# Reading a minibinder's interface with bacteriohemerythrin

The target is a bacteriohemerythrin from a Gammaproteobacteria bacterium. Its binding site is mostly helical, with an adjoining loop, and mixes nonpolar, polar and charged side chains.

Target sequence: MTYIEWTDDFSTGITVIDAQHKRIIHYINQLTDAQKLNEPELTGEVLLNLIDYTLSHFAFEESLMEDAQYDAMSIHKKTHDSFRNKINSYQTRYSEGENISDELFQVLNVWLVSHIADDDNSYVPVVKKNIPNINTTDKDDWLKKKIQHFFSGGSK

The binder is a 92-residue miniprotein that meets this site with its first and second helices.

Starting sequence: SLTEEEKRELMSLLLDIVDELDDSIDGYDIFYEIFDFLKKAKLAQENVKDPRKPILRLFRKFLFYALEYGNFSKKLRRRIRRLIRKIERKLQ

Folding the sequences together gives this model.
């Protein structure tokens, strides 16, 4: 098994997204290590961390796409929903005692890595244009809006 | 659900944390963890009958993370610790 090395081909130029993609790759490489050590408890922990992070990362991307009014968002979200459904199936099988580590690793290493590498050809140019402060020191204003909406009863 | 006082305290502290985030790797991680808290808290509101304590547990978990990795002023760190203790009393 080979590790995935971050290269500039992965870079979107949106710093917060690139940080999240690097963390996903880090988790995938940790899973490779856990499988080499043949440590089922460690493998399970890394899988849960990677799943949780990826689902939240997809929610983050969808929030950016919505705020940027990305017109192909529904197509991109459908791809995320397909992955969510597959992960929910794996979580159920795992909780019932099935060893899903090798199957899930193949899905994550092939599909997820290809998916994050393709973001430059989808929403990223639109987000950079329509939310230019997300890639600057003013990204804090975007996050502050989210905080205020949550506590004031906003539904977004 | 959260009380109006709890909403104001949590919101005020989060806004002040955002104001002190830097451009380090840890600063970007904390930025992301705030978003993650908001999404998980919204899911709790939608899917849990009494989401108050689950939301307080999520926020406490975030605050411990922020204390460990954040490069915050002494004043802000004291506010975070104070709110953790307040939340812990509410969860007992």

All structures and outcomes here come from building and evaluating computer models, and none is measured. Each variant is made from the running best, initially the starting design, and compared with it.

## The target's helical surface

How do valine in place of Lys7 and isoleucine in place of Leu38 change the binder's hold on the target? They leave predicted binding about as it is, and neither is kept. Val7 rests against the target's Phe151, as lysine did. Ile38 retains the target's Ile147 and Phe150 but loses Lys146, suggesting that a similar nonpolar side chain can serve here.

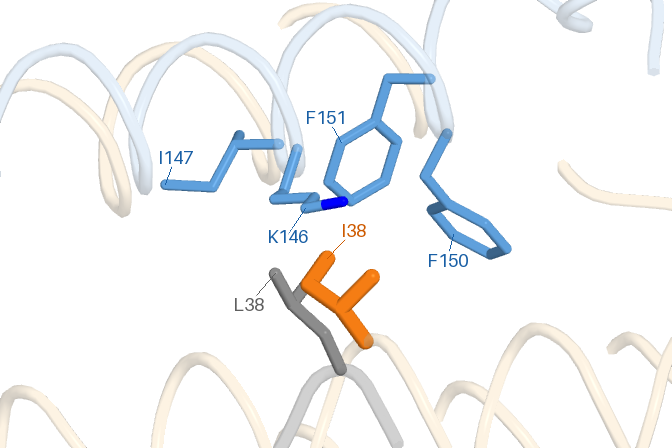
Isoleucine (orange) in place of Leu38 (gray), with the target's Lys146, Ile147, Phe150 and Phe151 in blue. Only one of the repeated predictions is pictured each time, with dashes for its possible hydrogen bonds; a bond that most other predictions lack is treated as absent in the text.

Could leucine in place of Lys7 and glutamate in place of Ile34 cost the binder some of its grip? Yes, the predicted grip loosens greatly, and the binder cannot be placed reliably. Ile34 ordinarily lies against the target's Leu143 and Ile147. Burying a charge among these nonpolar groups is a plausible cause, although the mutations are not tested separately.

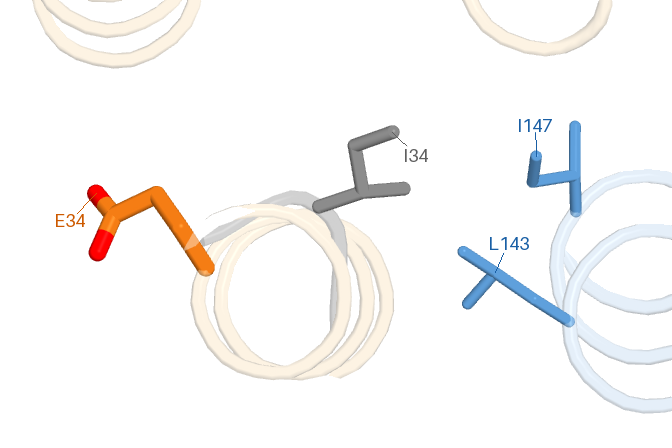
Glutamate in place of Ile34, overlaid on the earlier pose beside the target's Leu143 and Ile147.

If we introduce alanine in place of Leu14 and arginine in place of Tyr32, should the binder improve? No, expect no meaningful change, so the starting design remains the running best. Ala14 reaches the target's Ile147 but no longer Phe151. Arg32 still meets the target's Gln20 and Tyr53, and hydrogen-bonds to Ser56 instead of the backbone of Tyr53 and His57. Gains elsewhere, including a salt bridge from binder Asp26 to target Arg23, may offset the losses.

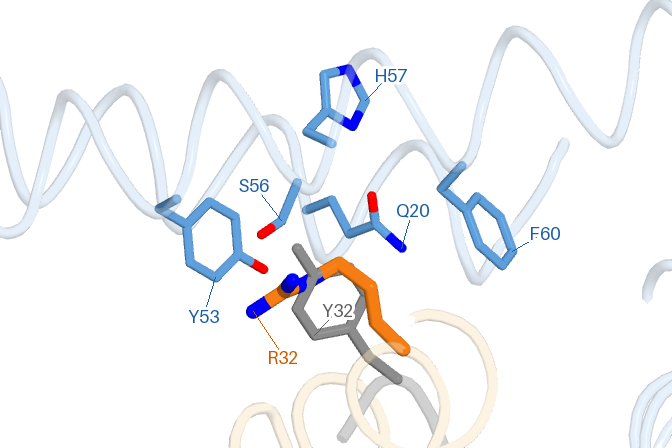
Arginine in place of Tyr32, among the target's Gln20, Tyr53, Ser56, His57 and Phe60.

## Around the target's Phe60 and Leu143

Is a variant with leucine in place of Lys7 and tyrosine in place of Phe31 likely to gain or lose affinity? It is predicted to gain, and both mutations enter the running best. Leu7 keeps the contact with the target's Phe151. Tyr31 retains the target's Val16, Phe60 and Leu143 while exchanging Lys139 and Trp142 for Ile134, Asn135 and Asp141. It also hydrogen-bonds to Asp141 and the backbone of Asn135 and Leu143. A ring with a polar tip seems to suit this junction of helices and loop, though Leu7 may contribute too.

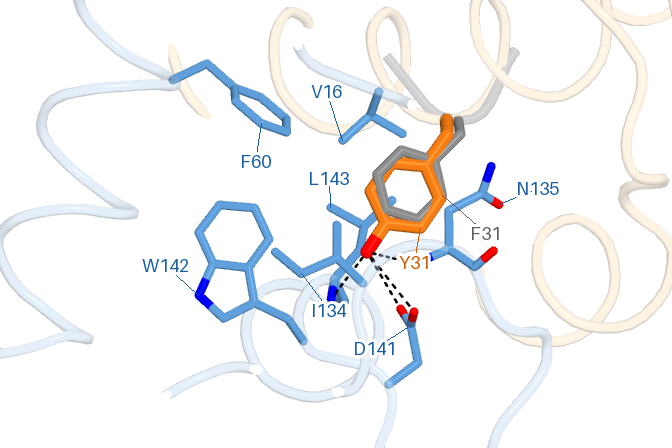
Tyrosine in place of Phe31, with target residues including Val16, Phe60, Asn135, Asp141 and Leu143.

What does arginine in place of Tyr31 do to binding? It severely erodes predicted binding. Arg31 touches the target's Leu143 and forms a salt bridge with Asp140, but sits near the like charge of Lys139. Tyrosine's hydrogen bonds and most of its packing disappear, apparently a greater loss than the salt bridge can repay.

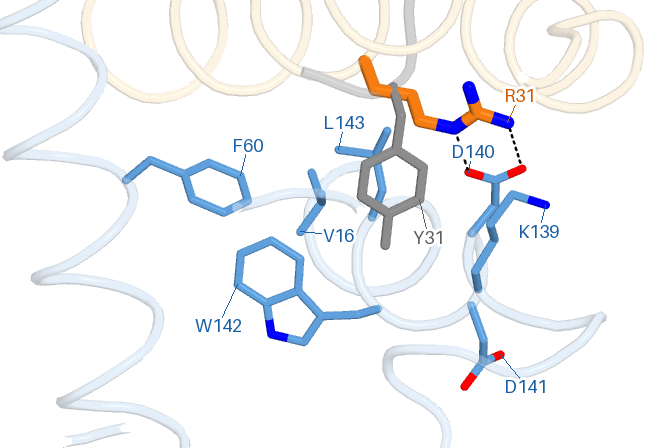
Arginine in place of Tyr31, with target residues including Phe60, Lys139, Asp140 and Leu143.

Could threonine in place of Tyr31 and leucine in place of Phe35 weaken the binder's grip? Yes, the modelled grip is far looser. Thr31 retains only the target's Leu143. Leu35 keeps the target's Phe60 and Trp142 but trades Ala59 and Ser63 for Leu143 and Lys146. The binder shifts, and its Asp36 loses a hydrogen bond to target Ser56. The smaller side chains probably underfill the space the rings occupied.

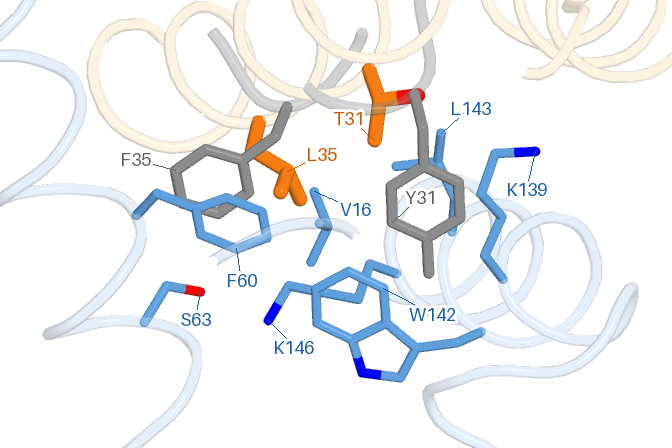
Threonine in place of Tyr31 and leucine in place of Phe35, with the target's Phe60, Ser63, Trp142 and Leu143.

Should we expect an improvement from phenylalanine in place of Ile34? No, expect a steep decline. The ring meets the same target residues, Leu143 and Ile147, but the binder moves. Its Tyr28 leaves the target's Thr15 and Ala19, and its Asp29 loses a salt bridge with target Arg23. Together with the glutamate variant, this suggests that position 34 needs to be both nonpolar and compact.

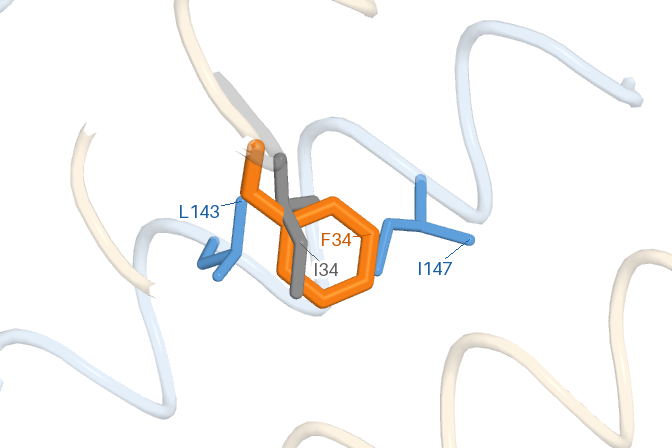
Phenylalanine in place of Ile34 beside the target's Leu143 and Ile147, with the earlier binder overlaid on the new pose.

## Between the target's Phe151 and its loop

Would a variant with glutamate in place of Met11 and glycine in place of Lys42 gain or lose affinity? It is predicted to lose a great deal, and no dependable binding arrangement emerges. Beforehand, Met11 lies against the target's Gln148 and Phe151, while binder Lys42 only grazes target Phe150. A charge beside the aromatic ring could be costly, and glycine could destabilize the second helix, but their shares are unknown.

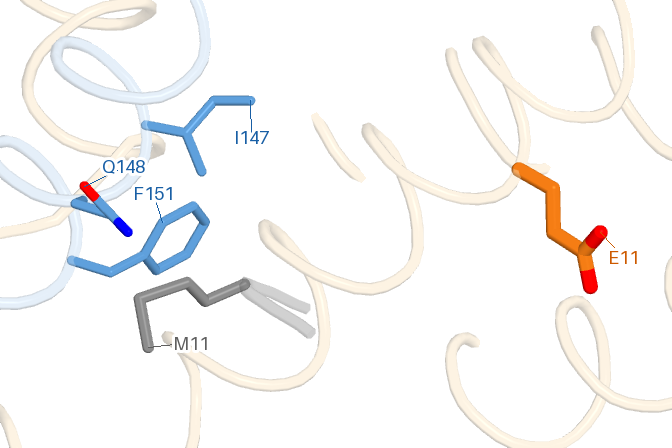
Glutamate in place of Met11, overlaid on the earlier pose near the target's Ile147, Gln148 and Phe151.

How does tryptophan in place of Tyr28 change binding? It weakens predicted binding. Trp28 keeps the target's Thr15 and Ala19 and adds Val16, but loses Asn135. The binder's Tyr31 also stops packing against Asn135, so the larger ring may disturb the fit along the target's loop.

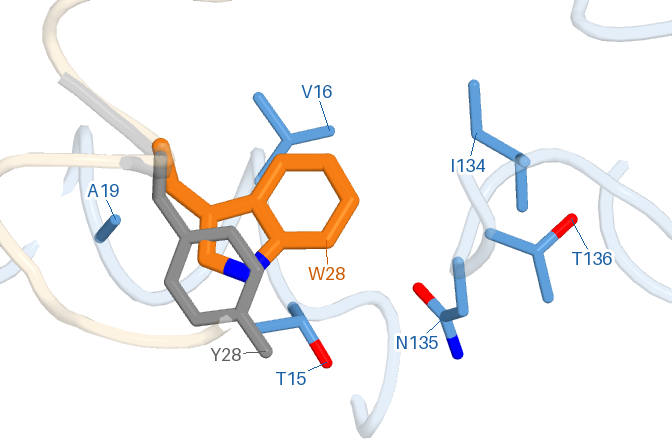
Tryptophan in place of Tyr28, with target residues including Thr15, Val16, Ala19 and Asn135.

Might serine in place of Thr3 and arginine in place of Tyr31 cost the binder some grip? Yes, the computed grip loosens sharply. Binder position 3 has no lasting target contact with either side chain. Arg31 again pairs with the target's Asp140 and touches Leu143, without tyrosine's hydrogen bonds. Since arginine alone produces a large decline, it is probably sufficient to explain this one.

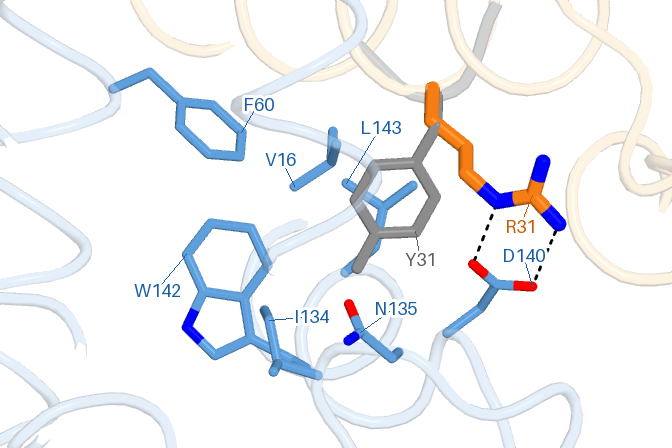
Arginine in place of Tyr31, with target residues including Ile134, Asn135, Asp140 and Leu143.

If we put tryptophan in place of both Leu38 and Lys42, should the binder improve? No, expect it to fare far worse, with its placement on the target left uncertain. Leu38 fits against the target's Lys146, Ile147 and Phe150, the last of which binder Lys42 just brushes. Bulky indole rings may crowd a region that accepts isoleucine at position 38, though either mutation could be responsible.

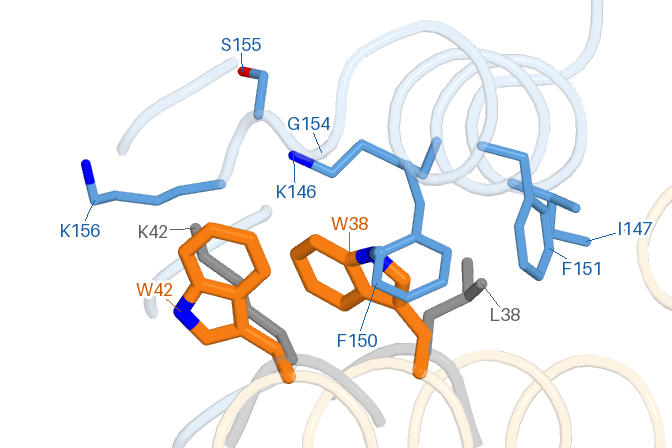
Tryptophan in place of both Leu38 and Lys42, with target residues including Lys146, Ile147, Phe150 and Phe151.

Is affinity likely to rise or fall with alanine in place of Leu14 and valine in place of Phe35? A large fall is predicted. Ala14 again loses the target's Phe151. Val35 retains the target's Phe60 but gives up Ala59, Ser63 and Trp142, and binder Tyr31 loses its hydrogen bond to target Asp141. Ala14 is tolerated in an earlier combination, which points toward the missing ring at position 35 without isolating it.

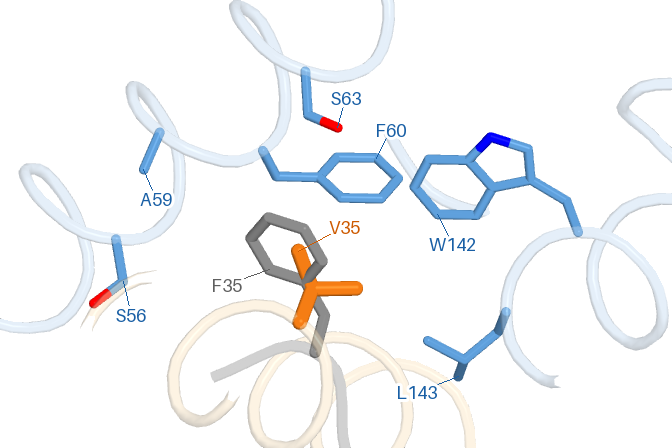
Valine in place of Phe35, with target residues including Ala59, Phe60, Ser63 and Trp142.

What happens to binding with isoleucine in place of Tyr28 and glycine in place of Tyr31? Predicted binding erodes badly. Ile28 holds the target's Ala19 but not Thr15 or Asn135, and Gly31, lacking a side chain, scarcely reaches target Leu143. Removing both rings presumably leaves this end of the second helix poorly anchored.

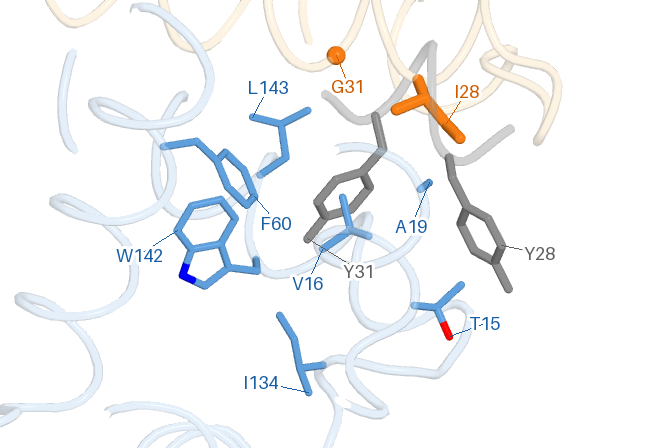
Isoleucine in place of Tyr28 and glycine in place of Tyr31, with the target's Thr15, Ala19, Phe60 and Leu143.

## Around the target's Arg23 and Ser56

Could asparagine in place of Asp29 cost the binder some of its grip? No, the predicted grip tightens greatly, and this variant becomes the running best. Asp29's salt bridge with the target's Arg23 disappears, and neutral Asn29 only skims that arginine and target Ala19. The binder's Glu33 now pairs with Arg23. Removing a neighbouring negative charge may favor this pairing, but the contacts do not explain the size of the gain.

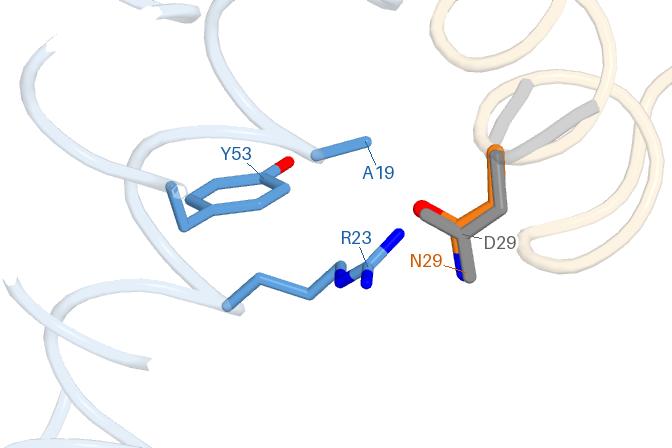
Asparagine in place of Asp29, near the target's Ala19, Arg23 and Tyr53.

With phenylalanine in place of Tyr32 and tyrosine in place of Lys39, should we expect a better binder? Yes, improvement is expected, and both mutations are kept. Phe32 retains the target's Gln20, Tyr53 and Ser56 and adds His57 and Phe60. Tyr32's hydrogen bonds are already absent in the running best, so its hydroxyl may be dispensable. Tyr39 covers the target's Ser56 as well as Ala59, which lysine already touched. Broader packing at either position could account for the gain.

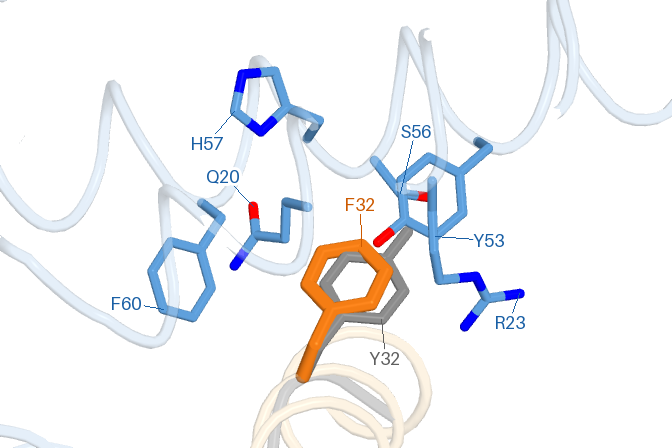
Phenylalanine in place of Tyr32, with target residues including Gln20, Tyr53, Ser56, His57 and Phe60.

## The whole interface

The best design overall carries Leu7, Asn29, Tyr31, Phe32 and Tyr39. Its interface is modelled with confidence, and it is predicted to bind far better than the starting design.

Final sequence: SLTEEELRELMSLLLDIVDELDDSIDGYNIYFEIFDFLYKAKLAQENVKDPRKPILRLFRKFLFYALEYGNFSKKLRRRIRRLIRKIERKLQ

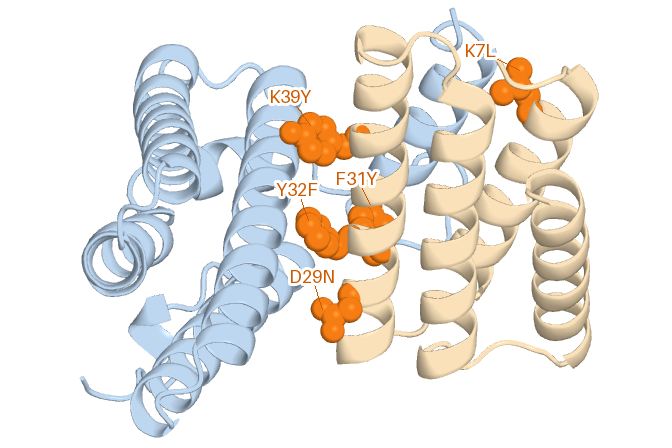
The final complex, with the target pale blue, the binder pale orange and the side chains that differ from the start as orange spheres.

The predictions favor a binder whose second helix presents an aromatic face. Tyr31 has the strongest support, combining packing on the target's Val16, Phe60 and Leu143 with hydrogen bonds to the adjoining loop. Around it, the favored binder has tyrosine rather than tryptophan at 28 and phenylalanine at 35, with Phe32 and Tyr39 supported as a pair.

Against the target's Leu143, Ile147, Phe150 and Phe151, the predictions favor moderately sized nonpolar side chains: the binder's Ile34 and Leu38, joined by Met11 and leucines from the first helix. Near the target's Arg23, they prefer neutral asparagine at binder position 29, with Glu33 supplying the salt bridge.

The clearest binder mutations to avoid are arginine at 31 and phenylalanine at 34. Paired mutations also warn, less directly, against small side chains at 31 or 35, glutamate at 11 or 34, glycine at 42, and tryptophans at 38 and 42.